An alanine in a loop of the target, a cytochrome c from Burkholderiales, was the site's most distinctive residue: a lone methyl group surrounded by much larger binder side chains. Every structure and outcome here was computed, and none was measured.

Target sequence: MPRFRLRTVRWYGIVLGGGALLLPCAFAQAQTPDPAQLAEGKLLFQKQANPACATCHTLKDAGSTGAIGPNLDDTGPSKDDIRGVLHSGLGAMPQFDDHLSKDQIDALVNYVFWATHPH

Starting minibinder, 87 residues: DPHLERPLNMSEEEAAQFAEQIFNNILKRKERYKGFDIDSISDEDLAEIRKKSGYPDDFIEFLAEQAEKLGNPEYERAFKYFLLDAQ

Backbone model:
Amino acid sequence: MPRFRLRTVRWYGIVLGGGALLLPCAFAQAQTPDPAQLAEGKLLFQKQANPACATCHTLKDAGSTGAIGPNLDDTGPSKDDIRGVLHSGLGAMPQFDDHLSKDQIDALVNYVFWATHPH
Amino acid sequence: DPHLERPLNMSEEEAAQFAEQIFNNILKRKERYKGFDIDSISDEDLAEIRKKSGYPDDFIEFLAEQAEKLGNPEYERAFKYFLLDAQ
């Protein structure tokens, strides 16, 4: 019985150490998009953008298998890269910020980044 | 080849509308090429640019065929702009 209490004290130290390790997770949560924004970005990707991103891009989270453009799971683009190409277009990829709102662009950027990186 | 023309489950009408959307969006960006004589590009240079595009060959052929079928000279120019932009 008393040796289990030494393990509980050790478990307390692990929990405090785990709490300190969770501080990086708290930073990740502070940077993590709100779930409603992720759902909006996913729906834009799958269907609501014109053309839909899923038509041209593979993205596993979205269930898309488009092969015209880059496989986004392979390229893992930065937020700046996603935003840049949505603004400027490139090749067959149109500009999107001429007909999507700022909030819709933000939702796409955050969704694609979240879907293509560890989380 | 009809399978190469439809990389997604599209009818011929849907495929034409999709290609037109691509060409019209490329033409919105044509000012990026104002210092470049798109009409003077040799077939040899086009073939080299096409190899470097990174797009699937069946998609490039799809756009080439749609530009010809639609009969709009601006879409033939848009196809060349597409190849230049796809680097």
């Amino acid at each position: 019985m008393p040796r289990f209490r030494l393990r509980t004290v050790r478990w307390y130290g692990i929990v405090l150490g785990g709490g300190a390790l969770l501080l990086p997770c708290a930073f990740a949560q502070a940077q993590t998009p709100d779930p409603a924004q992720l759902a909006e970005g996913k729906l834009l990707f799958q269907k609501q953008a014109n053309p839909a991103c899923a038509t041209c891009h593979t993205l596993k989270d979205a269930g898309s298998t488009g092969a015209i453009g880059p496989n986004l799971d392979d390229t893992g683009p930065s937020k700046d890269d996603i935003r840049g190409v949505l603004h400027s277009g490139l090749g067959a990829m149109p500009q999107f910020d001429d007909h999507l709102s700022k909030d819709q662009i933000d939702a796409l950027v955050n969704y694609v980044f979240w879907a293509t990186h560890p989380h | 080849d009809p399978h190469l023309e439809r990389p997604l489950n599209m009818s011929e009408e849907e495929a034409a509308q999709f290609a037109e959307q691509i060409f019209n969006n490329i033409l919105k960006r044509k000012e990026r090429y104002k210092g470049f004589d798109i009409d003077s590009i040799s077939d040899e240079d086009l073939a080299e640019i096409r190899k470097k595009s990174g797009y699937p060959d069946d998609f490039i052929e799809f756009l080439a065929e749609q530009a010809e079928k639609l009969g709009n000279p601006e879409y033939e120019r848009a196809f060349k702009y597409f190849l230049l932009d796809a680097q």

That alanine, target A92, lay against binder I22, Y55, F59 and F82. The binder's second helix ran across the site, placing F18 on target T55 and I68, R29 and R32 within hydrogen-bonding reach of the target backbone, and K28 in a salt bridge with target D98. All changes below were made to the binder, each trial starting from the best version so far, the working design.

## Trial 1

F18I with R32Y gave a large predicted loss. Binder F18 had rested on target T55 and I68, while R32 had hydrogen-bonded to the backbone of target S88. The variant could not be placed reliably, so its contacts were unknown. Losing either the broad ring or the long hydrogen-bond donor could have been responsible.

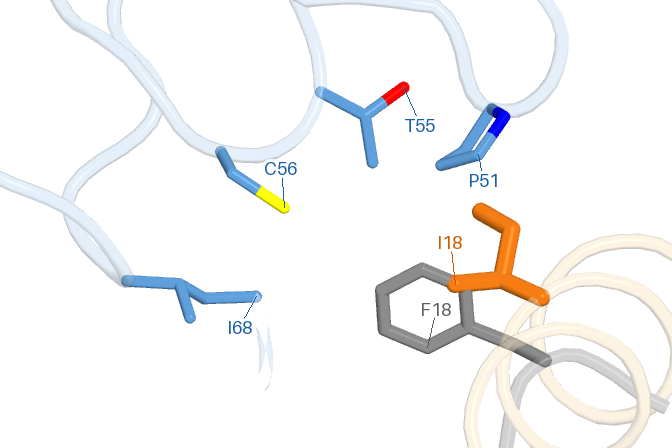
Binder F18I, with the old side chain in gray, the new one in orange, and target P51, T55, C56 and I68 in blue. Dashes in these pictures mark polar contacts in a single prediction; the text counts only contacts that most of the models share.

## Trial 2

P7F and L8P, in the first helix, left the ranking about where it was. The new F7 reached target I68, but binder F18 lost its contact with that residue, and P8 gave up the leucine's glancing contact with target T55. One hydrophobic contact seemed to have replaced another, and the changes were not kept.

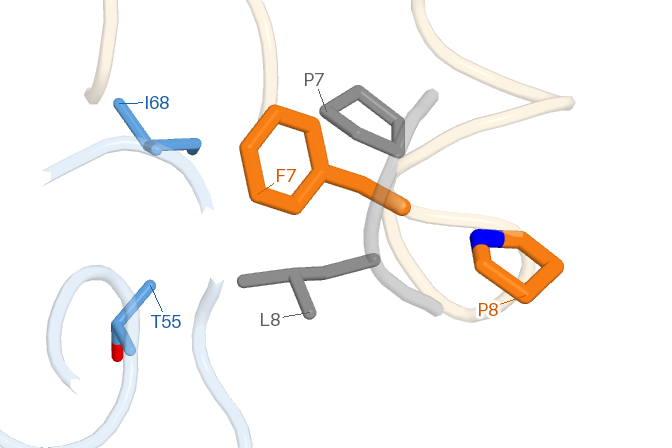
P7F and L8P near target T55 and I68, with the old binder laid onto the new pose.

## Trial 3

With N24D and F82M, the binder outperformed the working design in silico by a wide margin. Position 24 had no steady contact before or after, and M82, in the fifth helix, covered target G91 and A92 as the phenylalanine had. A flexible methionine may have fitted these small residues better, but the contacts did not explain the gain or assign it to either change. Both were carried forward.

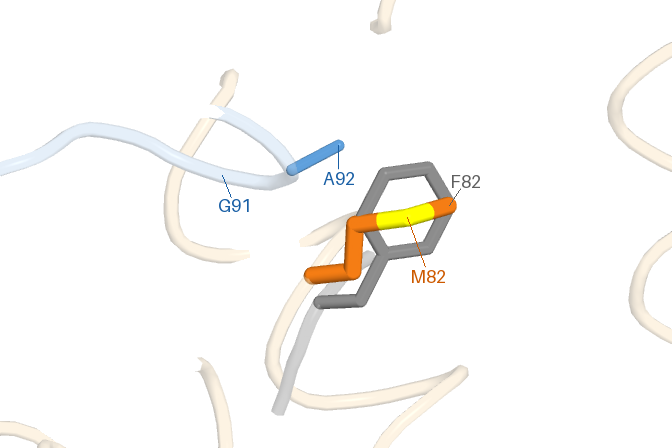
Binder F82M beside target G91 and A92.

## Trial 4

F59A plus M82S ranked far worse. Binder F59 had spanned target I68 and A92, with M82 over target G91 and A92, and no dependable binding pose emerged without them. Alanine and serine were probably too short to fill the space around the target's alanine, though their effects could not be separated.

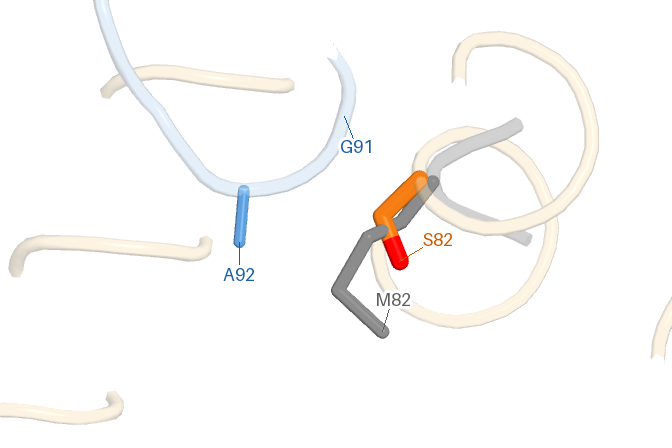
Binder M82S with target G91 and A92.

## Trial 5

The variant carrying Q21M and R29M was expected to be a weaker binder. Binder Q21 had hydrogen-bonded to target N50, and R29 to the backbone of target G91 and M93. The methionines instead leaned on target P51 and G89, respectively. Loops often leave backbone carbonyls available to a donor such as arginine, a role methionine cannot fill, which may have contributed to the loss.

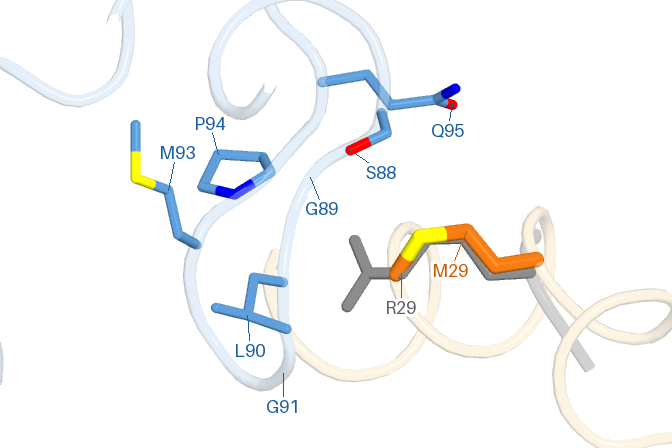
Binder R29M alongside target residues including G89, G91 and M93.

## Trial 6

After N25L and R32H, the modelled interface deteriorated sharply. Binder L25 retained the asparagine's contact with target P94 and added target P51, but H32 lost the bond to the target S88 backbone, perhaps for lack of reach. Binder I22 also came away from target A92, and R29 lost its bond to target M93. The extra packing apparently did not offset these losses.

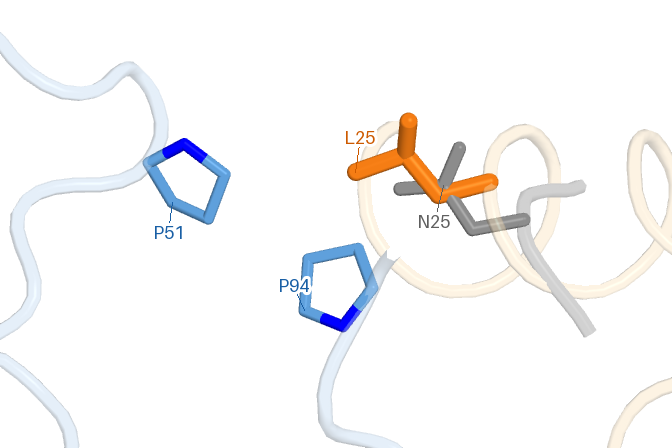
Binder N25L with target P51 and P94.

## Trial 7

R29E and D85L together underperformed badly in silico, leaving no trustworthy pose. Binder R29 and D85 had both hydrogen-bonded to the backbone of target G91, with R29 also bonding to target M93 and D85 lying against target L90. Glutamate reversed a charge and leucine removed a polar group, so the pair plausibly dismantled this network.

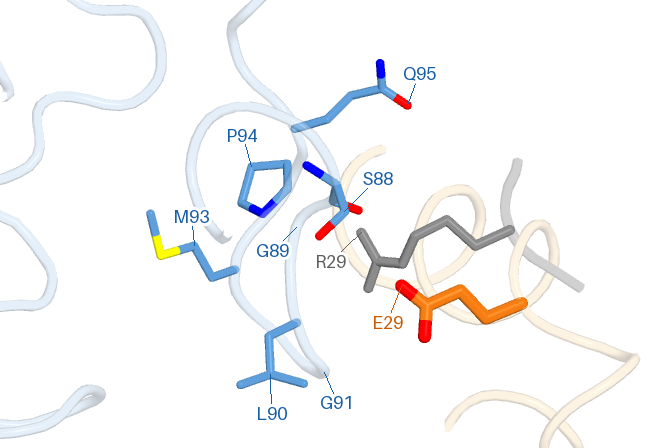
Binder R29E and the target segment around G91, M93 and Q95.

## Trial 8

Pairing R29M with R32K produced a large predicted loss. Binder M29 touched target G91 without the arginine's backbone bonds, K32 did not keep the bond to target S88, and D85 slipped off target L90. Since lysine preserved the charge, the S88 contact seemed to require suitable hydrogen-bond geometry. The drop exceeded that of trial 5, although R29M had a different partner there.

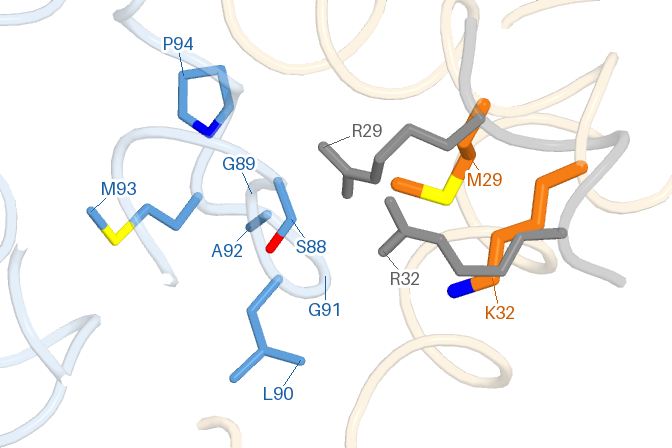
Binder R29M and R32K near target S88, L90, G91 and M93.

## Trial 9

I26A and M82F ranked far below the working design. Binder I26 had only grazed target G91, and A26 made no steady contact, while the restored F82 still sat on target G91 and A92. The pose shifted, however, separating binder F18 from target T55, Q21 from target N50 and N25 from target P94. This fitted a preference for methionine at 82, but the accompanying change prevented a clean test.

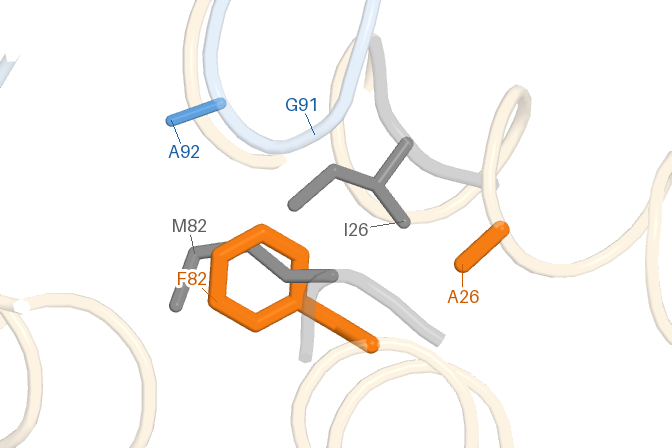
Binder M82F and I26A beside target G91 and A92.

## Trial 10

A predicted loss followed I22V and I26Q. Binder V22 still met target A92, and Q26 brushed target G91 as lightly as the isoleucine had. Elsewhere, binder F18 left target T55 and L8 picked up target I68. A smaller side chain at 22 or a polar one at 26 may have disturbed the packing, but the local contacts offered little explanation.

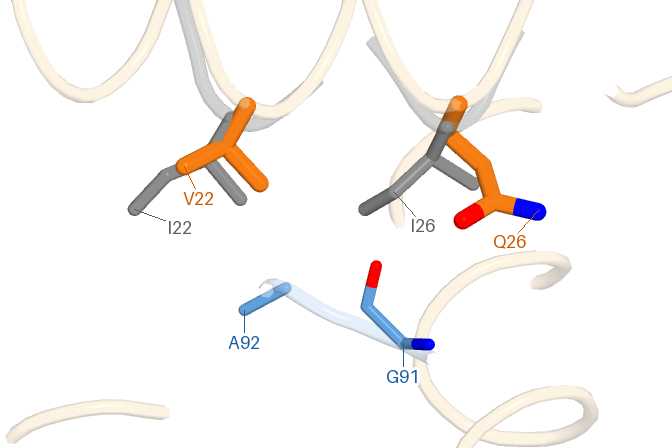
Binder I22V and I26Q with target G91 and A92.

## Trial 11

N9G combined with E31L was expected to give a much weaker binder. Neither original residue had steadily touched the target, yet the variant had no reliable placement, so contacts could not account for the result. A more flexible loop at 9 or a lost helix charge at 31 might have affected the binder's own structure.

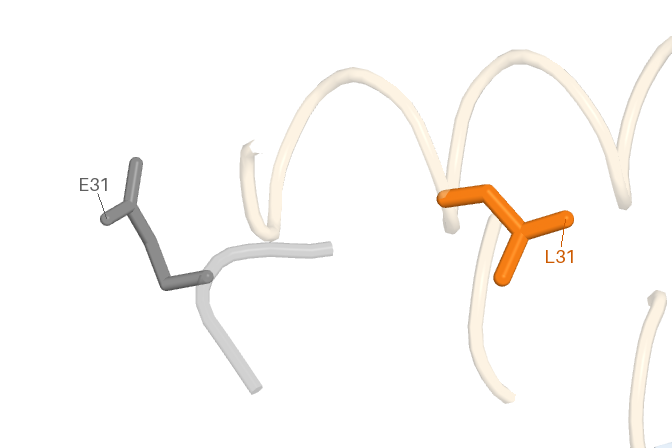
Binder E31L, with the variant laid onto the earlier design's pose and no target residue close enough to draw.

## Trial 12

N25D and P56A ranked about level with the working design and were not adopted. Binder D25 stayed on target P94 and added hydrogen bonds to the side chain and backbone of target Q95, while Q21 gained one to the target N50 backbone. However, D25 sat near the like charge of target D98, and A56 lost the proline's contact with target I68. Gains and costs may have cancelled.

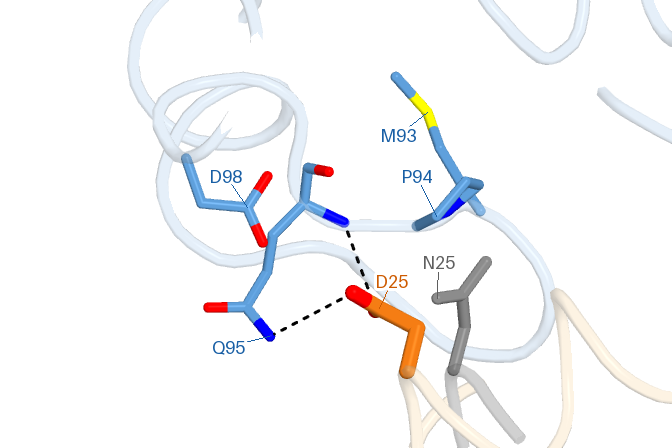
Binder N25D among target M93, P94, Q95 and D98.

## Trial 13

N25I with R32M underperformed heavily in silico. Binder N25 had lain on target P94 and R32 had bonded to the target S88 backbone, but the new pose was too uncertain to interpret. Methionine could not donate that bond, and a branched isoleucine may have fitted poorly at 25.

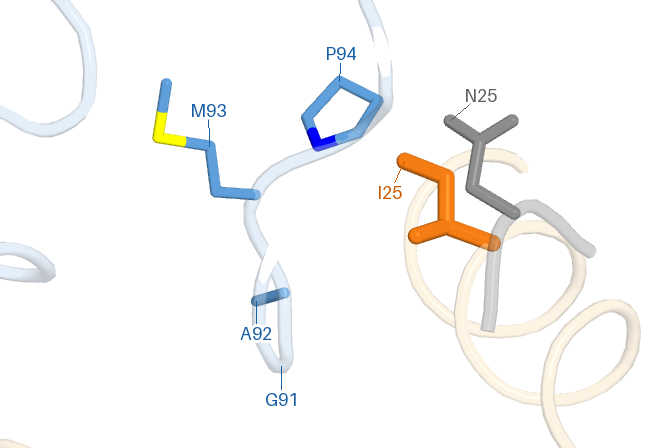
Binder N25I near target G91, A92, M93 and P94.

## Trial 14

L8P and E61K made no appreciable difference to the ranking. Neither binder position had a steady target contact in the working design or the variant. Proline can disrupt a helix and a charge reversal can upset its neighbours, but this pair appeared to be tolerated. The working design stayed as it was.

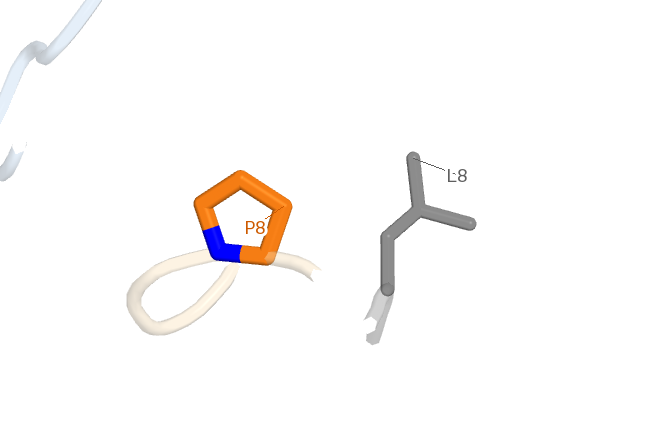
Binder L8P, with no target residue near enough to be shown.

## Trial 15

With R32Q and P56V, the modelled interface deteriorated. Binder Q32 preserved the bond to the target S88 backbone, whereas V56 exchanged the proline's packing on target I68 for a faint touch on target A67. The loss was milder than in the earlier trials that replaced R32, possibly because glutamine kept that bond, although each had a different second change.

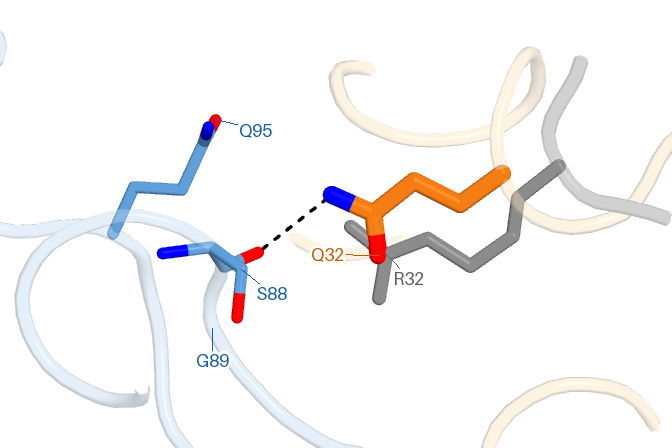
Binder R32Q with target S88, G89 and Q95.

## Trial 16

Q21V and I26A brought a predicted gain, and both were kept. Binder V21 traded the hydrogen bond to target N50 for packing on target P94, and A26 gave up a marginal contact with target G91. Binder F18 gained target P51 and C56, while N25 bonded to the target Q95 backbone. The smaller side chains may have let the helix settle differently. I26A's presence here also made M82F the likelier cause of the loss in trial 9, without proving it.

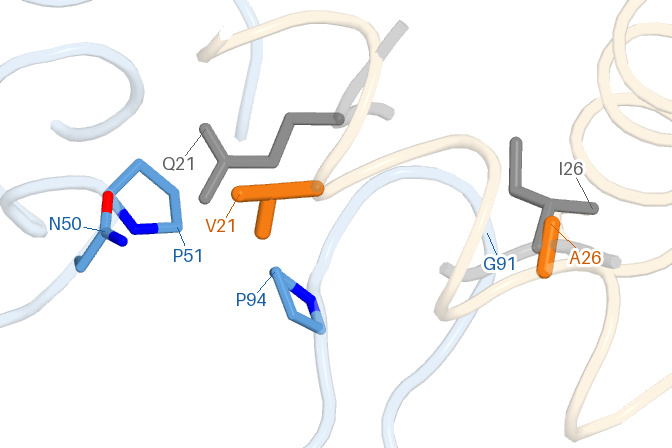
Binder Q21V and I26A with target N50, P51, G91 and P94.

## The final design

The best design came from trial 16. It carried Q21V, N24D, I26A and F82M, had a confidently predicted interface, and ranked far better than the start.

Final sequence: DPHLERPLNMSEEEAAQFAEVIFDNALKRKERYKGFDIDSISDEDLAEIRKKSGYPDDFIEFLAEQAEKLGNPEYERAFKYMLLDAQ

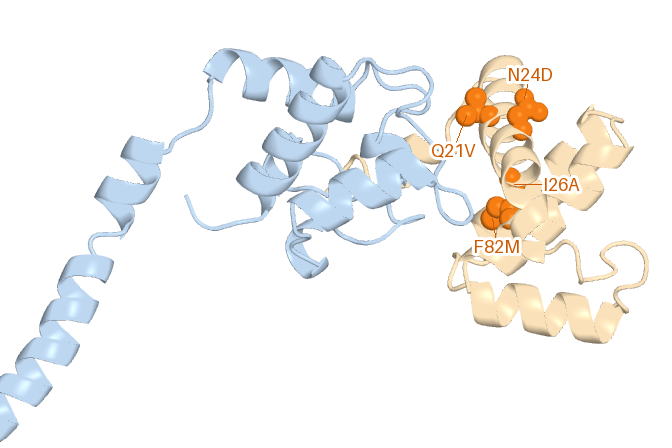
The whole final complex, with the target in pale blue, the binder in pale orange and side chains that differ from the start as orange spheres.

The predictions favored hydrogen-bond donors facing the target backbone from S88 to G91. Arginine at binder 29 and 32 fared best, with D85 also bonding to target G91. Every trial that replaced either arginine ranked worse, though always alongside another change.

They also favored hydrophobic cover around target G91, A92 and I68, supplied by binder I22, Y55, P56, F59 and a flexible M82, with aromatic F18 on target P51, T55 and C56. Small nonpolar residues at binder 21 and 26 did well as a pair. Polar N25 met target P94 and Q95, and positive K28 paired with target D98, although K28, like Y55, was never varied.

The models argued against shrinking binder 59 and 82 together, placing nonpolar or acidic residues where the arginines met the backbone, and assuming that a retained charge would retain a hydrogen bond. What they favored for this target was close nonpolar packing around its small loop residues, bordered by long donors that reached its backbone.